# Editing a minibinder against RNase HI

The starting design was a helical minibinder of 73 residues, modelled against RNase HI from Bacteroidota, an enzyme that cleaves the RNA strand of RNA–DNA hybrids.

Target sequence: MKGEICASSPPTGGVRGLFIDGSVNNHLKVGYGAALLLSENEYSLLNLKERIVIQKFVDTSSTKLELQTFIWAIEELVDSAQKVVIYTDSQNIIGLPGRRKTLEENDFHSKKGKLLNHHALYLEFFEVLDSIDCEFVKVKGHKVGRDKDFIDDIFSMVDRAARKAIRDLN

Starting design: QSLIEEILEFLETGPLTPEEREVLMAIAEKLFRALERLEGGGYDPEIVDEVEFLVRQFEFNARLAEERAKAAQ

Backbone model:
Amino acid sequence: MKGEICASSPPTGGVRGLFIDGSVNNHLKVGYGAALLLSENEYSLLNLKERIVIQKFVDTSSTKLELQTFIWAIEELVDSAQKVVIYTDSQNIIGLPGRRKTLEENDFHSKKGKLLNHHALYLEFFEVLDSIDCEFVKVKGHKVGRDKDFIDDIFSMVDRAARKAIRDLN
Amino acid sequence: QSLIEEILEFLETGPLTPEEREVLMAIAEKLFRALERLEGGGYDPEIVDEVEFLVRQFEFNARLAEERAKAAQ
């Protein structure tokens, strides 16, 4: 499993890159997930922005939306035939596989013994994760100048698409 | 411009397949048009952003071509 240190490592040799992000309006409890899936020969396309897919989610929150967006993006865009590198800025999503054993041992209950609010989404997340061969790469936010690379540019496009969908709600 | 000369030299001498050369040329043409739009103008942050994006897109895909060529040796 590749560490979260470098976002500049491109996928190669039949490996696809999946870029996911989301944005929520906390007052309306409406959010949008955004995703872009690129094969190795698609990083040269001049129409990348037009290929971003958007999904609306109602009655949601920032934490809930992160899970919903991952599940939706994999189920809608990714077949299981090839490995995918998943680019996200969500530490919760990246860290969730490492929490799996503890969550399963506690039967998805908190330390106070309450069933976790999103337990059904955690179960679905792990089911989806088991259905694919993937690696997570964390995209570090707020890079500027020489520290920004093309992967950061693509992620920024996806992030902006999600935020634009929220702004267009009126 | 020094950036333009570096790009043209890479397109001419780089270890590129014909398909890679065609794709990199398309990125370079769009970049050169964006640079022309900056010529003589004031600051337009949208065009500056486009130029920076296209430079990084070119460099990324040029690196992929170089890595492919090295792996073939």
């Amino acid at each position: 499993m590749k560490g979260e240190i470098c976002a500049s490592s491109p996928p190669t040799g039949g490996v696809r890159g999946l870029f996911i992000d989301g944005s929520v309006n906390n007052h309306l409890k409406v959010g949008y997930g955004a995703a872009l899936l690129l094969s190795e020969n698609e990083y040269s396309l001049l129409n990348l922005k037009e290929r971003i897919v958007i999904q609306k989610f109602v009655d949601t929150s920032s934490t809930k939306l992160e899970l919903q967006t991952f599940i939706w993006a994999i189920e809608e865009l990714v077949d299981s035939a090839q490995k995918v590198v998943i680019y996200t800025d969500s530490q919760n999503i990246i860290g969730l596989p490492g929490r799996r054993k503890t969550l399963e041992e506690n039967d998805f209950h908190s330390k106070k013994g309450k069933l976790l609010n999103h337990h059904a989404l955690y179960l679905e997340f792990f089911e989806v994760l088991d259905s694919i061969d993937c690696e997570f790469v964390k995209v570090k936010g707020h890079k500027v100048g020489r520290d920004k690379d093309f992967i950061d540019d693509i992620f920024s496009m996806v992030d902006r698409a999600a935020r634009k969908a929220i702004r267009d709600l009126n | 411009q020094s950036l333009i000369e570096e790009i043209l030299e890479f397109l001419e001498t780089g270890p590129l397949t014909p398909e890679e050369r065609e794709v990199l040329m398309a990125i370079a043409e769009k970049l050169f048009r964006a640079l022309e739009r900056l010529e003589g103008g004031g600051y337009d942050p949208e065009i500056v952003d486009e130029v920076e994006f296209l430079v990084r897109q070119f460099e990324f895909n040029a690196r992929l071509a170089e890595e492919r060529a090295k792996a073939a040796q």

The binder sat on the target mainly through its third helix. From that helix, F53 lay against target F150, D153 and M157, while R56 formed a salt bridge with target D153. Binder Q57 and N61 hydrogen-bonded to the target backbone around Y43, and binder F60 rested among target P10, Y43, F150 and I151. From the second helix, V23 and I27 leaned on target S44.

All structures here were predicted, and every outcome was computed from those predicted interfaces, not measured. Each design was made from, and compared with, the best one so far, called the template.

## Design 1: positions 61 and 67

The first edits were N to L at position 61 and E to A at position 67. N61 had touched target Y43 and S44 and hydrogen-bonded to the Y43 backbone, whereas E67 had only grazed target T12.

Together, the edits were expected to enhance affinity, and this design became the template. L61 gave up the hydrogen bond but still lay against Y43 and S44, and A67 made no lasting contact. Elsewhere, binder F60 gained target P11, while binder I27 and L64 lost their packing. Leucine may have suited the aromatic Y43, but neither edit was tested alone.

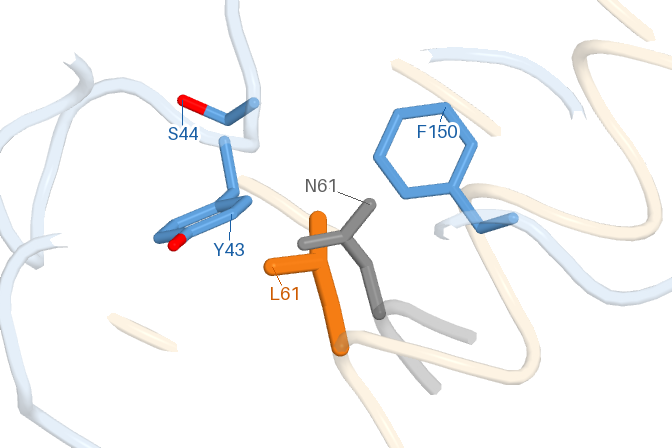
N to L at position 61 beside target Y43, S44 and F150, with the old side chain in gray, the new one in orange and target residues in blue. The close-ups each come from a single predicted structure, whose polar contacts are dashed; the text follows the consensus of the predictions, so the two can differ.

## Design 2: positions 6 and 57

This design combined E to Q at position 6 with Q to M at position 57. E6 had no stable target partner. Q57 had hydrogen-bonded to the backbone of target Y43 and L45 and rested on F150.

Affinity was expected to fall sharply, and the template stayed. The variant could not be placed reliably on the target. Methionine cannot reproduce the hydrogen bonds of a glutamine amide, which made position 57 the likelier cause.

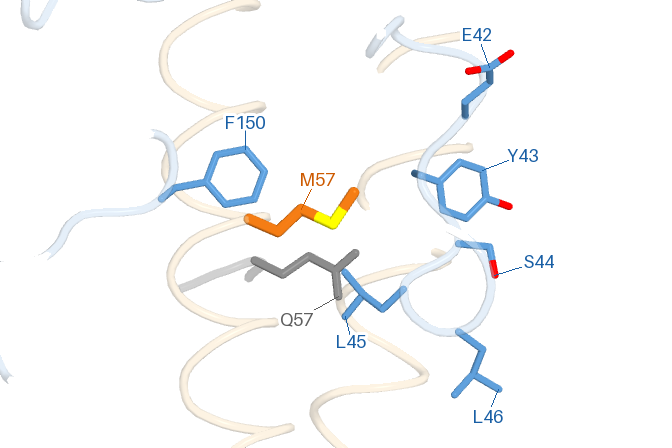
Q to M at position 57, with target Y43, L45 and F150.

## Design 3: position 64

The single edit was L to R at position 64, where the leucine had only brushed target P11 and G13.

Expected affinity was essentially unchanged, so the edit was not kept. R64 formed a salt bridge with target E40 and a hydrogen bond to its backbone, and binder R56 added packing against target D153. The new polar contacts may only have repaid the cost of desolvating and ordering a flexible side chain.

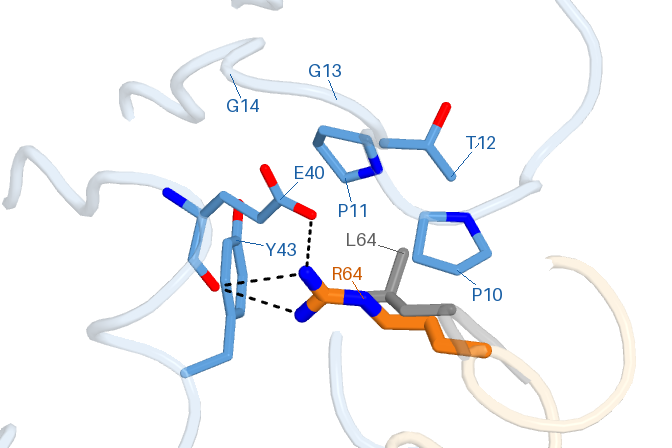
L to R at position 64, with target P11, G13, E40 and Y43.

## Design 4: positions 30, 60 and 63

Three edits came together: K to W at position 30, F to W at position 60 and R to L at position 63. F60 had nestled among target P11, Y43, F150 and I151, while K30 and R63 had skimmed target L46 and P10, respectively.

The combination was expected to reduce affinity and was dropped. No dependable binding arrangement emerged. Tryptophan may have been too bulky for the space F60 filled, though the other edits could have contributed.

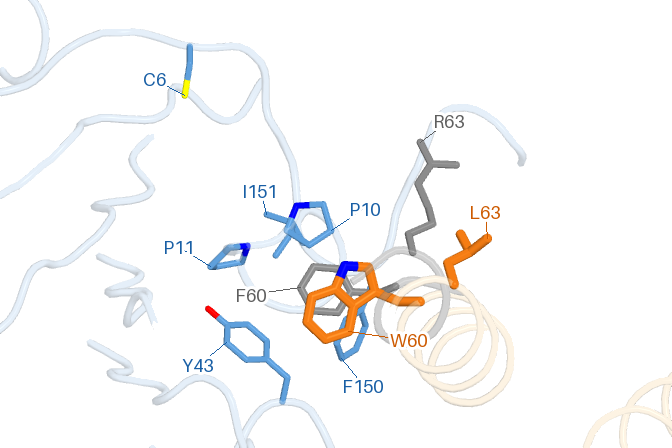
F to W at position 60 and R to L at position 63, with target P10, Y43, F150 and I151.

## Design 5: position 53

Next came F to I at position 53. The phenylalanine had spread across target F150, D153 and M157.

This edit was expected to enhance affinity greatly, and it entered the template. I53 packed only against D153, the binder shifted on the target, and binder L64 came to rest on target P11. The smaller side chain perhaps let the whole helix settle more favorably, even though it touched less itself.

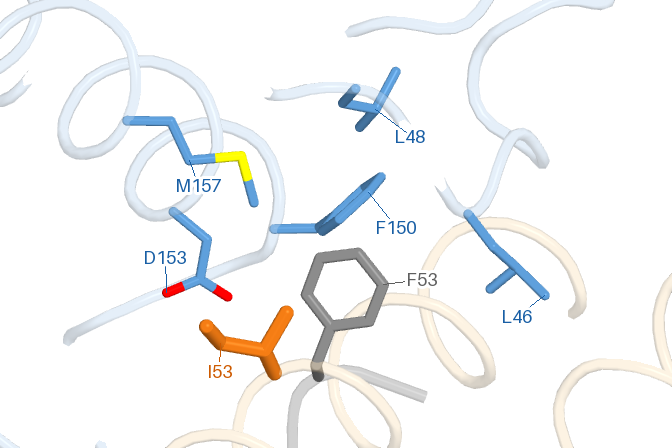
F to I at position 53, with target F150, D153 and M157.

## Design 6: position 56

The edit was R to K at position 56. The arginine had lain along target K148, D149 and F150 and formed a salt bridge with D153, with the like charge of K148 close by.

A large reduction in affinity was predicted, and the template kept its arginine. The variant's placement was too uncertain to read contacts from. Since lysine is also positive, the site probably depended on arginine's longer reach or its flat guanidinium group, which can donate hydrogen bonds in several directions.

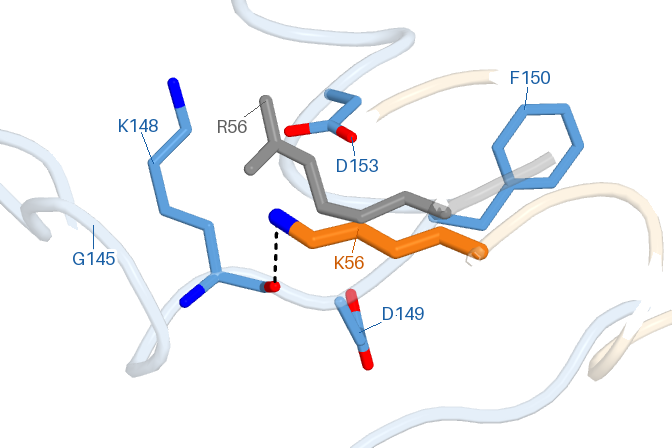
R to K at position 56, with target K148, D149, F150 and D153.

## Design 7: positions 56 and 57

Here R to E at position 56 accompanied Q to E at position 57. R56 had paired with target D153, and Q57 had bonded to the backbone of target Y43 and L45.

The pair was expected to reduce affinity severely and was discarded. The prediction gave no trustworthy docking. Glutamate at 56 would plausibly repel D153, and at 57 it could not donate a hydrogen bond as glutamine can, but their shares were not separated.

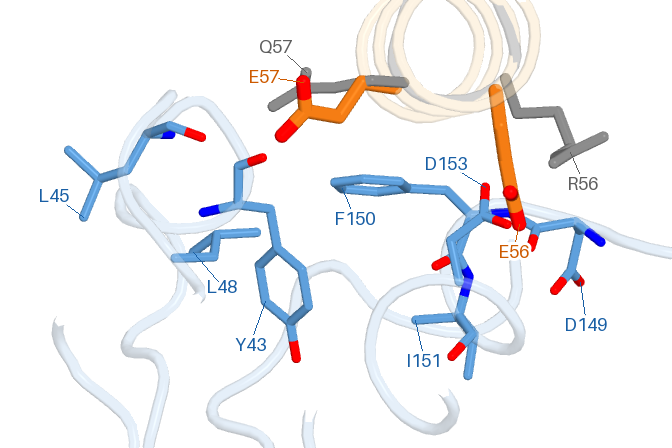
R to E at position 56 and Q to E at position 57, laid onto the template's pose, with target Y43, L45, D149 and D153.

## Design 8: positions 56, 60 and 64

The edits were R to Y at position 56, F to R at position 60 and L to Y at position 64. R56 had held the salt bridge to target D153, F60 had contacted target G13, Y43, F150 and I151, and L64 had touched target P11 and G14.

Predicted affinity dropped steeply, leaving the template as it was. The binder found no well-defined position. Losing the salt bridge and putting a charge into a hydrophobic patch were both plausible causes, although no single edit could be blamed.

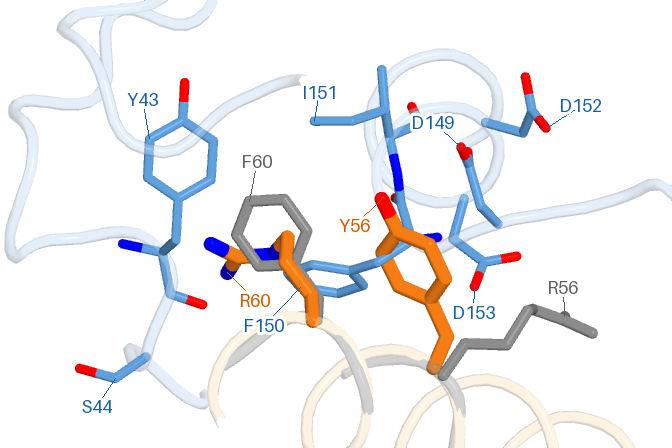
F to R at position 60 and R to Y at position 56, laid onto the template's pose, with target Y43, F150, I151 and D153.

## Design 9: position 64

This design carried only L to F at position 64, replacing the leucine that lay against target P11 and G14.

The swap was expected to reduce affinity, so leucine remained. F64 touched target G13 and G14 but no longer packed against P11. A rigid ring may have fitted poorly against this glycine-rich stretch, which offers little side-chain surface.

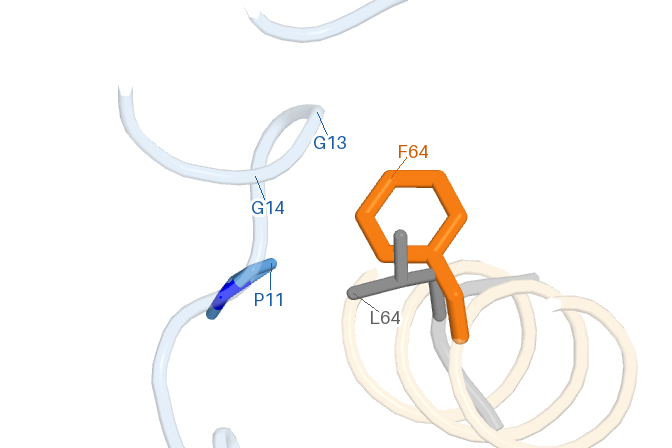
L to F at position 64, with target P11, G13 and G14.

## Design 10: position 52

The edit was E to G at position 52, whose glutamate had made no consistent contact with the target.

Enhanced affinity was predicted, and G52 joined the template. The glycine just grazed target D153, while binder D49 gained a salt bridge with target R160. Removing a negative charge near D153 may have eased repulsion enough to outweigh glycine's usual cost in a helix.

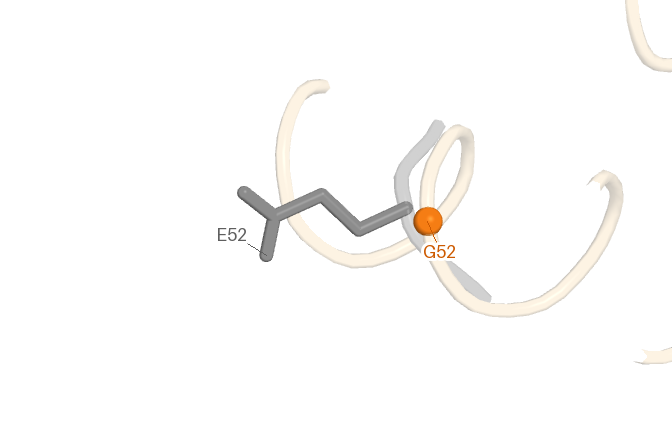
E to G at position 52, with no target residue near enough to be drawn.

## Design 11: position 53

This time the edit was I to M at position 53. In the current template, the isoleucine had contacted target D153 and M157.

Methionine was expected to reduce affinity and was not adopted. It kept both contacts and added target F150, but binder D49 lost its salt bridge to target R160, and binder Q57 lost a hydrogen bond to the backbone of target S44. Like the original phenylalanine, a longer side chain here may have kept the helix from seating well.

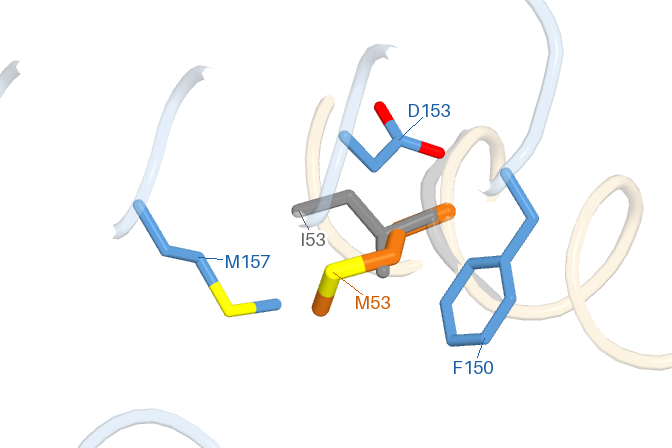
I to M at position 53, with target F150, D153 and M157.

## Design 12: positions 40, 49 and 64

This design joined G to R at position 40, D to E at position 49 and L to R at position 64. Binder G40 had no regular target contact, D49 had paired with target R160, and L64 had rested on target P11.

The set was expected to enhance affinity, and all three edits were carried forward. E49 kept the salt bridge, R64 hydrogen-bonded to the backbone of target E40, and binder R40 found no steady partner. The longer glutamate may have reached R160 more comfortably. However, no edit was isolated here, and R64 alone had made little difference on an earlier template.

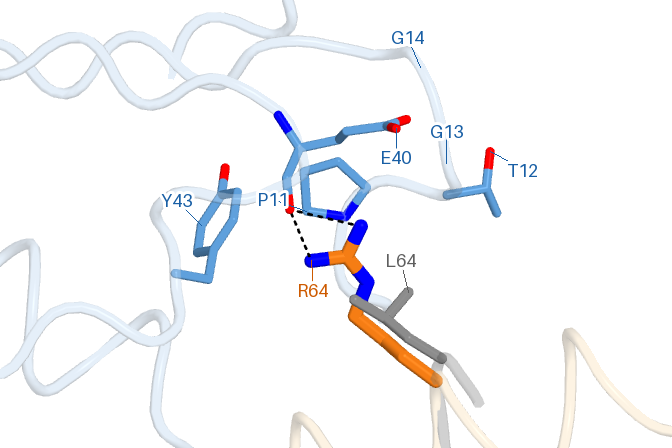
L to R at position 64, with target P11, E40 and Y43.

## Design 13: positions 6, 23 and 26

The edits were E to K at position 6, V to Q at position 23 and A to P at position 26. E6 had lacked a stable contact, V23 had leaned on target S44, and A26 had brushed target L46.

Expected affinity rose, making this the new template. Each new residue had the same contacts as its predecessor, while binder I27 regained its packing against target S44. These small differences did not clearly explain the gain.

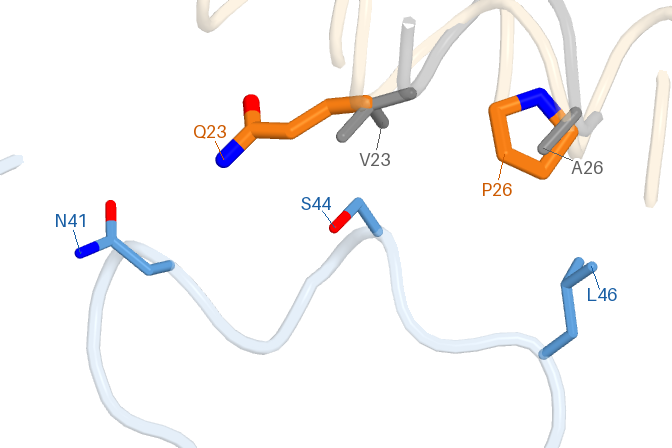
V to Q at position 23 and A to P at position 26, with target N41, S44 and L46.

## Design 14: position 23

The lone edit was Q to H at position 23, where the glutamine had lain against target S44.

No appreciable change in affinity was expected, and Q23 stayed. Histidine made the same contact, suggesting that this position tolerated either polar side chain.

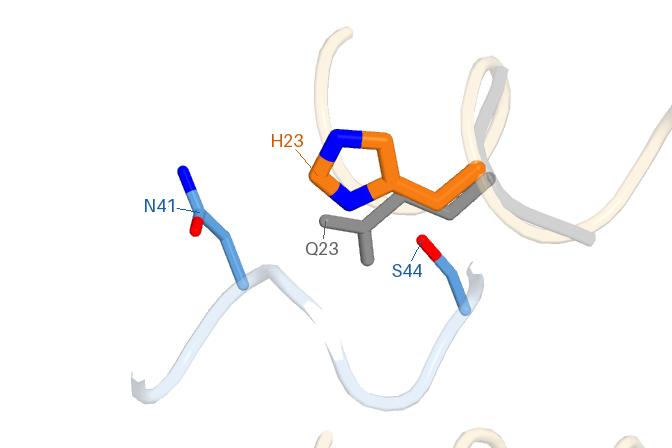
Q to H at position 23, with target N41 and S44.

## Design 15: position 26

The edit P to A at position 26 restored the starting residue. The proline had made only glancing contact with target L46.

Predicted affinity held about level, so the template retained P26. A26 also grazed L46, binder R64 added packing against target E40, and binder I27 lost its contact with target S44. The gain in design 13 therefore probably owed more to K6, Q23 or both than to the proline.

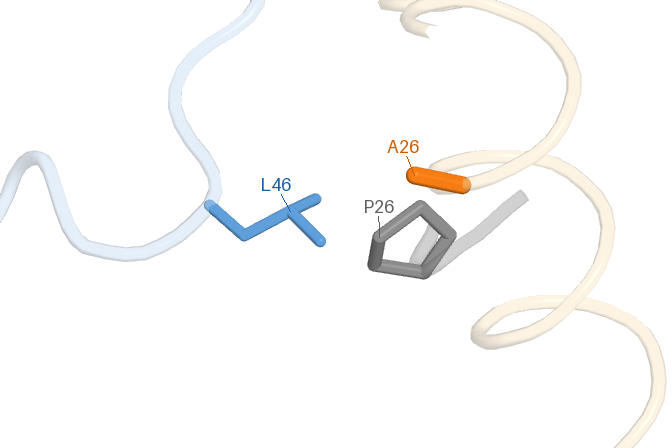
P to A at position 26, with target L46.

## What the predictions favored

Design 13 was the best overall and was expected to enhance affinity greatly over the start. It carried the new residues K6, Q23, P26, R40, E49, G52, I53, L61, R64 and A67.

Final design: QSLIEKILEFLETGPLTPEEREQLMPIAEKLFRALERLERGGYDPEIVEEVGILVRQFEFLARRAEARAKAAQ

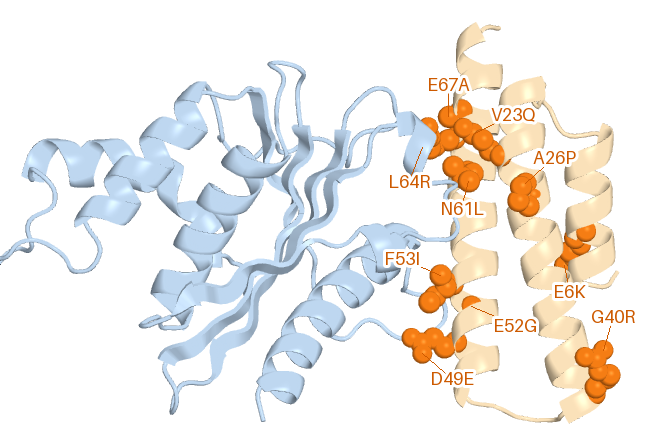
The final complex, with the target in pale blue, the binder in pale orange and side chains that differ from the start as orange spheres.

The final interface was confidently predicted and rested mainly on the binder's third helix. At its center, the predictions favored arginine at 56 for target D153 and a compact isoleucine at 53 against target D153 and M157, both supported by single edits. They also favored keeping glutamine at 57 for the backbone of target Y43 and L45, and phenylalanine at 60 for target Y43, F150 and I151, although these positions were changed only alongside others.

Around that center, glycine was preferred to glutamate at 52. The best design also placed an acid at 49 opposite target R160, leucine at 61 against target S44 and arginine at 64 beside target E40, though their individual benefits were not established. The second helix added contacts with target S44 and L46 and tolerated the single edits tried at 23 and 26.

The predictions argued against longer side chains at 53, phenylalanine at 64 and replacing R56, even with lysine. With less certainty, they also argued against removing the amide at 57 or adding bulk or charge at 60.